Editing a minibinder against a tetratricopeptide repeat protein

The target is a tetratricopeptide repeat-containing protein from Bacteroidota: MRAPSFVLFIFLLYSCGPKTEDSNSKEPLNENSFTTPLGKTFTVPTPPEKLLIQFEEAKSNYEANPEDIEGLIWYGRRAAYIGKYQEAIDIYSKGIEKSPNEAKLYRHRGHRYISLREYDKAISDLEKAAELIQGTENEIEPDGMPNAMNIPVSSLHGNIYYHLGLAYYLIHDYEKAYEAYLRCRESGSHYDNIVSSTHWLYMIQQRLENPAKADSLLAPIHADSTVIENQSYADLCELYKGWLPVDSLIQEGPGSPSNDAVRYGVANWYLYHGDTVKARQMMENLIDEKAFTSFGYLAAESDLIYYFK

We start from this minibinder: MLTLEEATKKAKKFLNGDYDYDFSFDPSSNTKNELRSVVKQVLEYRKENGESGSGFSKDEMSMIYWIEFFYIN

Structure prediction before any mutation:
């Protein structure tokens, strides 16, 4: 058994309203390290040459056409893809100075504020983005990788509400998280969008202690396997429906962990079934992973700070 | 479970593709889970028996370690 050897730093995570203590979780990654609110320090490795080339191309394209908002957005996205989250934020901030009504800029900056645990700033940006898209047509937002079907599964409106709901969830404002994830589910009828948003809606109503309402939210879940990318969320929704045994989602052998979304969802399933000790243990195991900006990691981290105190 | 040769071929398809490589968020997608699984198999083979007949270039291995950092550990 590996001995626990982490140095515990006590961080006060700022959520809702004014707080008196600054969080060290805001340390920039431009020095190749990030310290989480739970005191875990990650050293981001040197980015691969391929990603550095893509970043330099995006930077050059922006510098050649600084008025091109899409070029600026991709410059910021490429900075984030090499772990430079504060640099991405700075790039989007320059774009906002020029184009304060471009919803995409607030959407992308808000995401990277989430990555840095700056949830109040993320909420401010994502609320602004949500305001700016009112009355606009939804649009495809390019995915990070093509899927096997080569069919887009992400949209601007969907991503704004998804990240807004996440940011509210991470500060434990479940009422506002619920409102955002309802709008996320309404933003697109694609089953991938339905299962991902329904997963969060279910967990939110369980945190609000409304299990009957949580169950009613599962009405659109069906056994049809039409998901393109979100099978993990489909599996979790089927778990909540009682169609899958929990052991089928965590039966991986030694050294074959399930992904963070499944692990977080299963931990919550134990919580909702009265096994708080197992739920906490699973979340503690999850934060030992290196995926410190994944949504499952962020959610487990925030629960350990605020929920399981 | 893929053989080392099959895992190597599949990993190379992902690593050499013209993709937007945002590995810093949500590893839950089918495509990212498949990539993670293949990279994990390759790393386990290399660790356990040293038979790296996989033939990954330096640049490909750099991507593999990047993926390991964000998705596997």
């Amino acid at each position: 058994m590996r001995a626990p050897s982490f140095v515990l730093f006590i961080f006060l995570l700022y959520s809702c309203g004014p707080k008196t203590e600054d969080s060290n979780s805001k340390e920039p990654l431009n020095e190749n390290s990030f310290t989480t609110p739970l005191g875990k320090t990650f050293t981001v490795p040197t980015p691969p040459e391929k990603l550095l080339i893509q970043f330099e191309e995006a930077k050059s394209n922006y510098e050649a056409n600084p008025e091109d908002i899409e070029g600026l957005i991709w410059y910021g996205r490429r900075a984030a893809y090499i772990g430079k989250y504060q640099e991405a934020i700075d790039i989007y901030s320059k774009g906002i100075e020029k184009s304060p009504n471009e919803a995409k800029l607030y959407r992308h900056r808000g995401h990277r504020y989430i990555s840095l645990r700056e949830y109040d700033k993320a909420i401010s940006d994502l609320e602004k983005a949500a305001e700016l898209i009112q009355g606009t047509e939804n649009e495809i937002e390019p995915d990070g990788m093509p899927n096997a079907m080569n069919i887009p599964v992400s949209s601007l409106h969907g991503n704004i509400y998804y990240h807004l709901g996440l940011a509210y969830y991470l500060i434990h404002d479940y009422e506002k998280a619920y409102e955002a994830y309802l709008r996320c589910r309404e933003s697109g009828s694609h089953y991938d969008n339905i299962v991902s948003s329904t997963h969060w809606l279910y967990m939110i109503q369980q945190r609000l202690e409304n299990p009957a309402k949580a169950d009613s939210l599962l009405a659109p879940i069906h056994a049809d396997s039409t998901v393109i990318e979100n099978q993990s969320y489909a599996d979790l929704c089927e778990l909540y429906k009682g169609w899958l045994p929990v052991d089928s989602l965590i039966q991986e052998g030694p050294g074959s962990p399930s992904n963070d979304a499944v692990r977080y969802g299963v931990a919550n399933w134990y919580l909702y079934h009265g096994d708080t000790v197992k739920a906490r243990q699973m979340m503690e195991n999850l934060i030992d992973e290196k995926a410190f900006t994944s949504f499952g990691y962020l959610a487990a981290e925030s629960d350990l700070i605020y929920y399981f105190k | 479970m893929l053989t080392l040769e099959e895992a190597t071929k599949k990993a190379k398809k992902f690593l050499n593709g013209d993709y937007d490589y945002d590995f810093s968020f949500d590893p839950s997608s089918n495509t990212k889970n498949e990539l993670r699984s293949v990279v994990k198999q390759v790393l386990e083979y290399r660790k356990e028996n040293g038979e790296s007949g996989s033939g990954f270039s330096k640049d490909e291995m750099s991507m593999i370690y990047w993926i390991e950092f964000f998705y596997i550990n």

Every structure and binding effect described here is computed rather than measured.

Our first mutant, D20S, is predicted to bind more weakly than the starting design, our reference. In the binder's loop, Asp20 lies against the target's Trp74 and forms a salt bridge with its Arg78. Serine keeps a backbone hydrogen bond to target Gly144 but gives up both of those contacts, so the missing charge is a likely cause. We keep Asp20.

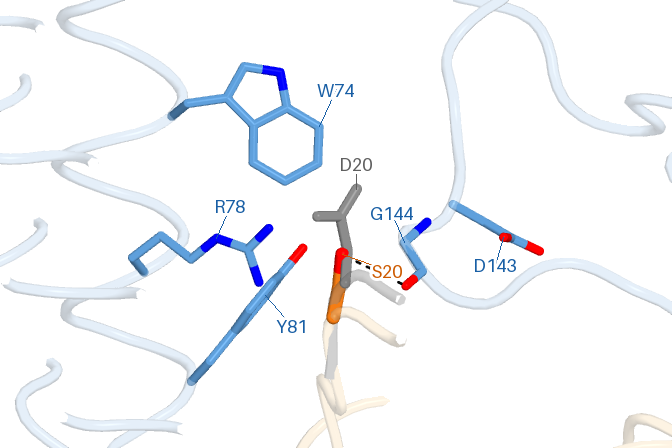
D20S beside target Trp74, Arg78 and Gly144, with the old side chain gray, the new one orange and the target's residues blue. Only one of the repeated predictions is pictured each time, with dashes for its possible hydrogen bonds; the text goes by what most predictions agree on, which may be fewer bonds.

The pair F23E and T31I is disfavored by the calculation. Binder Phe23 and Thr31 both rest on target Met145, and Thr31, in the second helix, hydrogen-bonds to target Glu229. Glutamate finds no lasting partner, while isoleucine, which has no hydroxyl, moves to target Asn147 and Ala148 as the binder shifts. Either edit could be responsible, and neither is kept.

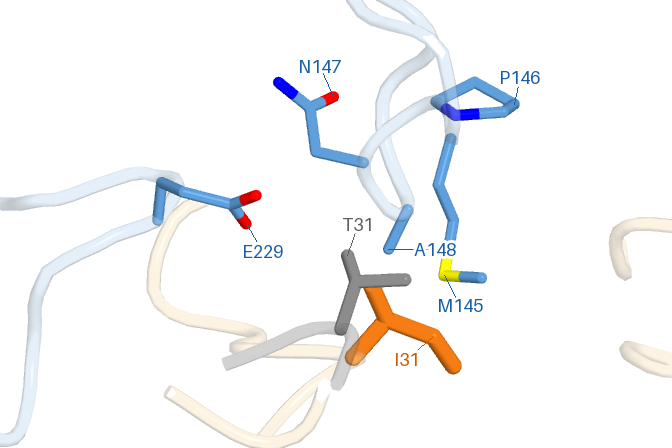
T31I with target Met145, Asn147, Ala148 and Glu229.

Next come Y19Q and F69W, together predicted to be strongly deleterious. In the reference, the loop's Tyr19 leans on target Met145 and Pro146, and Phe69, in the third helix, sits among target residues including Val44, Pro45 and Phe292. Glutamine removes a ring and tryptophan may crowd its site, but the mutant cannot be placed reliably, so these remain guesses. The reference stands.

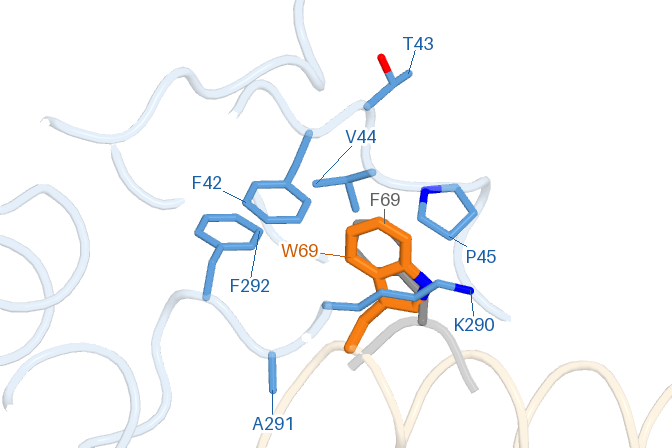
F69W among target Val44, Pro45, Lys290 and Phe292.

With S24W and S62V, the binder is predicted to bind much more weakly. Its Ser24 touches target Tyr85 and bonds through its backbone to target Thr293, while Ser62, in the third helix, meets target Pro48. Tryptophan may be too bulky here, though we have no trustworthy model of this complex and cannot separate the edits. Both are dropped.

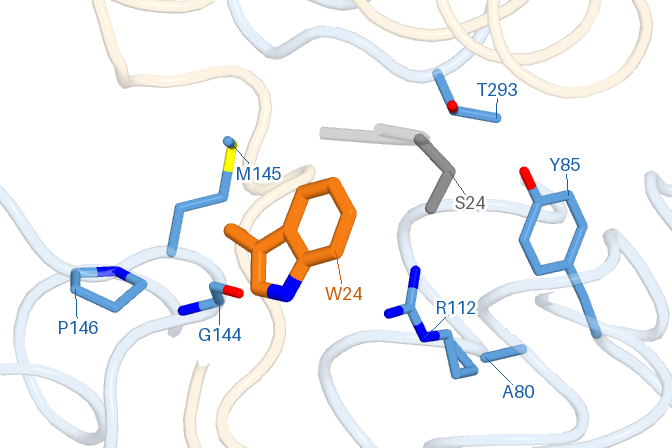
S24W laid onto the reference's pose, near target Tyr85, Arg112 and Thr293.

Combining F14L with F69D is predicted to be very harmful. Binder Phe14, in the first helix, contacts target Met145, and leucine offers less surface. Aspartate at binder position 69 would bring a charge into a largely nonpolar patch. Either could matter, but the mutant's placement is too uncertain to tell, and both phenylalanines stay.

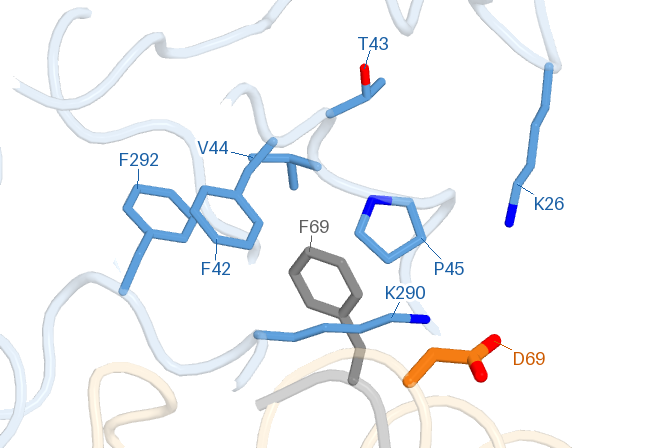
F69D with target Val44, Pro45, Lys290 and Phe292.

N30H on its own is strongly disfavored by the calculation. At the start of the binder's second helix, Asn30 hydrogen-bonds to the backbone of target Ile228, Glu229 and Gln231. A histidine ring probably cannot reproduce the small amide's bonding geometry, although no dependable structure emerges to confirm that. Asn30 remains.

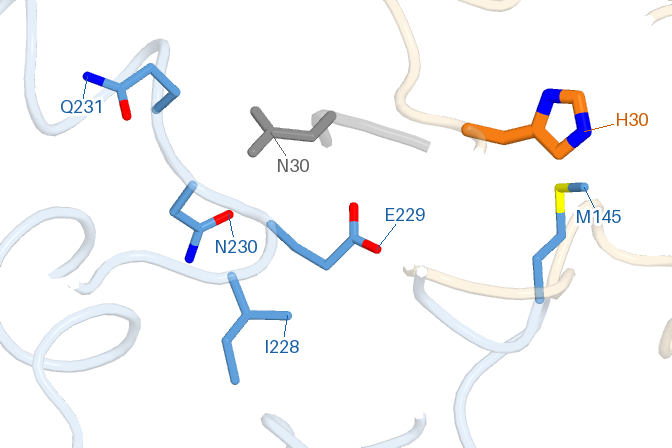
N30H laid onto the reference's pose, beside target Ile228, Glu229 and Gln231.

The mutant carrying D22L and R36Q is predicted to bind more weakly. Binder Asp22 touches target Tyr81 and pairs with the positive charge of target Arg112; leucine instead settles on target Met145. In the second helix, Arg36 only grazes the target, whereas glutamine hydrogen-bonds to target Asp260. The binder changes position, and the lost salt bridge plausibly outweighs the gains. We take neither edit.

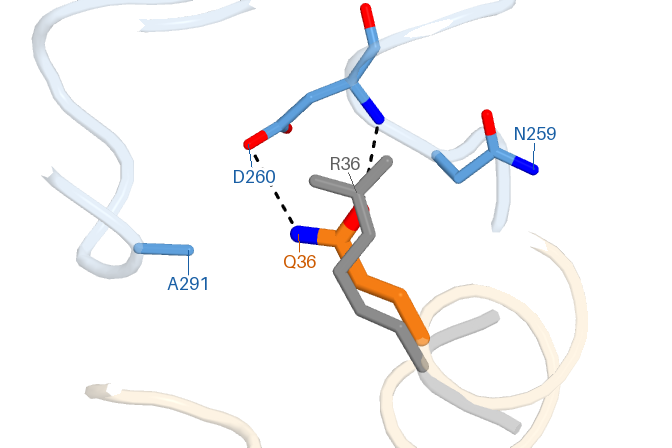
R36Q near target Asn259 and Asp260, with the old binder laid onto the new pose.

Now take S24A with S29A, a combination predicted to be highly deleterious. These loop serines sit against target Tyr85 and Glu229, respectively. Their contacts do not explain so large an effect, and the mutant has no reliable placement. Perhaps a hydroxyl helps shape the loop. The reference is unchanged.

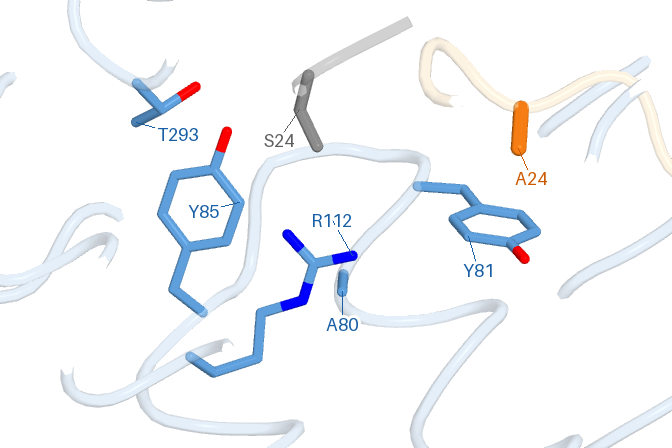
S24A laid onto the reference's pose, near target Tyr85, Arg112 and Thr293.

F23P together with F25G is predicted to be beneficial. In the reference, Phe23 rests on target Met145, and Phe25 on target His111 and Phe295. Proline now lies against target Tyr81 and bonds through its backbone to target Thr293, while glycine pairs backbone to backbone with target Thr293 and Phe295. Nearby, binder Asp26 gains hydrogen bonds to target Tyr162 and Tyr233. A rigid proline and a flexible glycine may let the loop fit more closely, though we cannot credit either alone. This mutant becomes the reference.

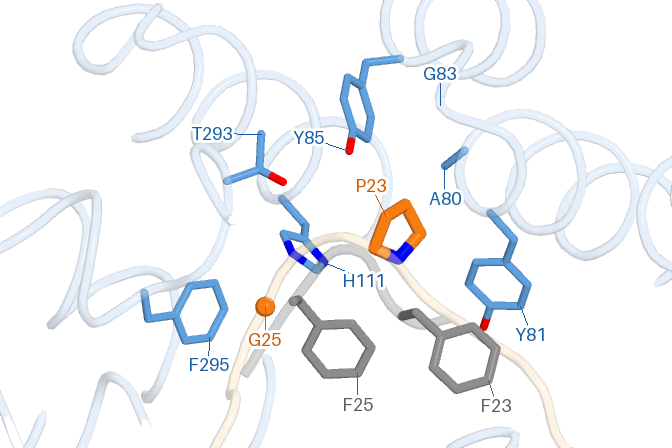
F23P and F25G with target Tyr81, His111, Thr293 and Phe295.

On this new background, D20S is predicted to be harmful. Binder Asp20 forms a salt bridge with target Arg78 and contacts target Tyr81 and Gly144. Serine holds on to Tyr81 alone, again suggesting that the charge matters. We leave the aspartate in place.

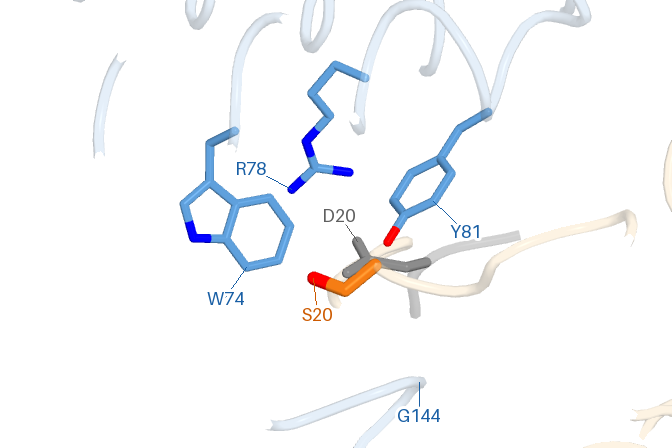
D20S with target Trp74, Arg78, Tyr81 and Gly144.

Pairing D20S with S28T is also disfavored by the calculation. Here binder Ser20 does hydrogen-bond to target Arg78, but a neutral hydroxyl is presumably a poor substitute for a carboxylate. Farther along the loop, Thr28 adds contact with target Ala261 and loses the backbone bond that Ser28 makes to target Ser232. Its share of the outcome is unclear, and neither edit goes forward.

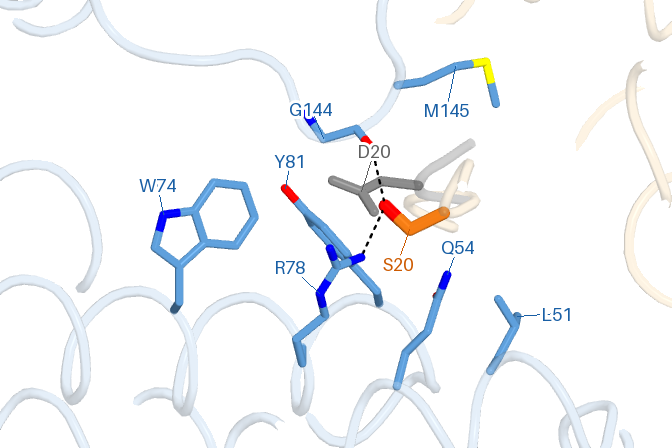
D20S near target Arg78, Tyr81, Gly144 and Met145.

The D20T mutant is predicted to bind far more weakly. Threonine makes no stable contact with the target, the binder moves, and its Asp22 loses the salt bridge to target Arg112. Serine also lacks the charge yet costs less, so threonine's branched side chain may additionally distort the loop. The reference holds.

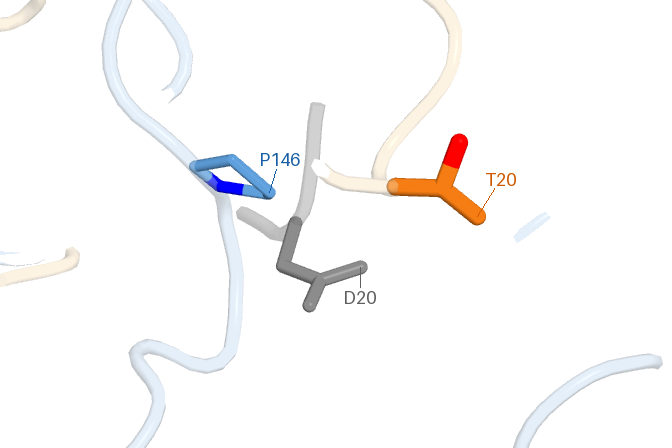
D20T near target Pro146, with the old binder laid onto the new pose.

G17S, early in the same loop, is predicted to be helpful. Glycine and serine both bond through the backbone to target Lys50, so the local contacts do not explain the gain. Elsewhere, binder Ser24 trades a side-chain bond to target Arg112 for one to target Ser115, and adds backbone bonds to target His111 and Arg112. Serine may restrain the loop in a useful shape. We carry it into the reference.

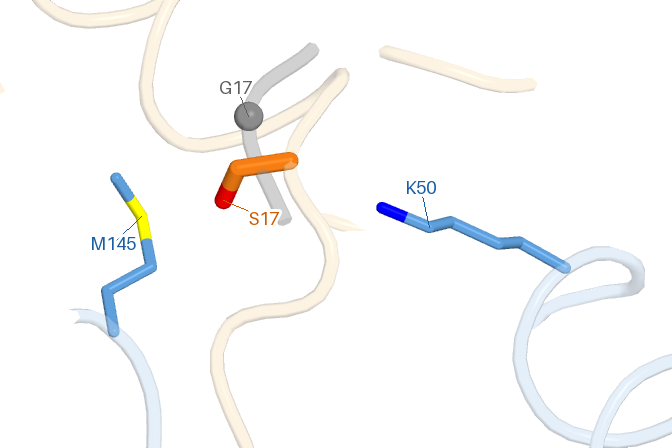
G17S with target Lys50 and Met145.

Against that reference, D20S with F70Y is predicted to be deleterious. Binder Asp20 now forms salt bridges with both Arg77 and Arg78 of the target, and serine forfeits them. In the third helix, Phe70 rests on target Val44, which the more polar tyrosine only brushes. The earlier mutants point to the lost charge, though tyrosine may contribute. Both edits are set aside.

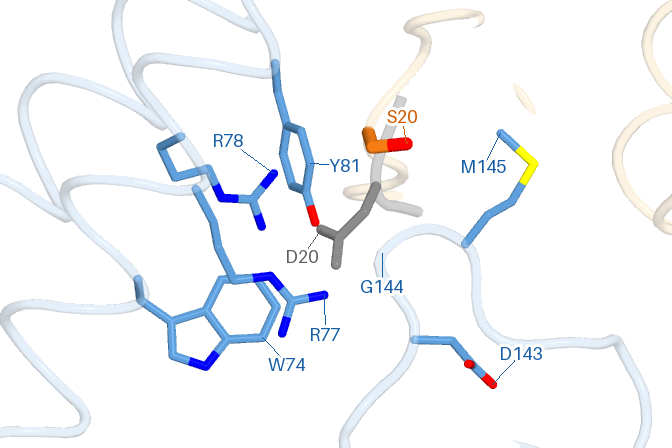
D20S with target Trp74, Arg77, Arg78 and Tyr81.

The best design overall carries G17S, F23P and F25G, and is predicted to bind more tightly than the start, with a confidently modelled interface: MLTLEEATKKAKKFLNSDYDYDPSGDPSSNTKNELRSVVKQVLEYRKENGESGSGFSKDEMSMIYWIEFFYIN

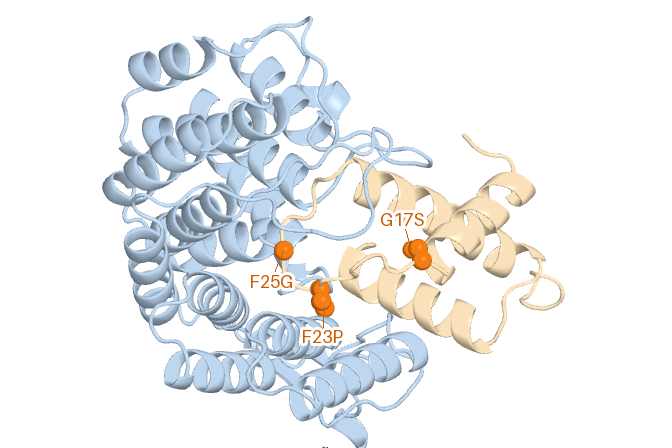
The whole final complex, with the target pale blue, the binder pale orange and the side chains changed by G17S, F23P and F25G as orange spheres.

So what does this target want? The predictions favor a closely fitting loop with acidic anchors: binder Asp20 facing target Arg77 and Arg78 and, less certainly, binder Asp22 facing target Arg112. Within that loop they favor serine at 17, proline at 23 together with glycine at 25, and probably a small polar residue at 24. Just beyond it, they favor Asn30 bonding to the target's backbone.

In the models, the binder's third helix lays Trp66, Phe69 and Phe70 over the nonpolar patch around target Val44, although no mutant tests any of them alone. The predictions argue against replacing binder Asp20 with serine or threonine, or Asn30 with histidine. On the weaker evidence of paired edits, they also discourage disturbing binder Ser24 or Thr31, or putting charge or extra bulk at position 69.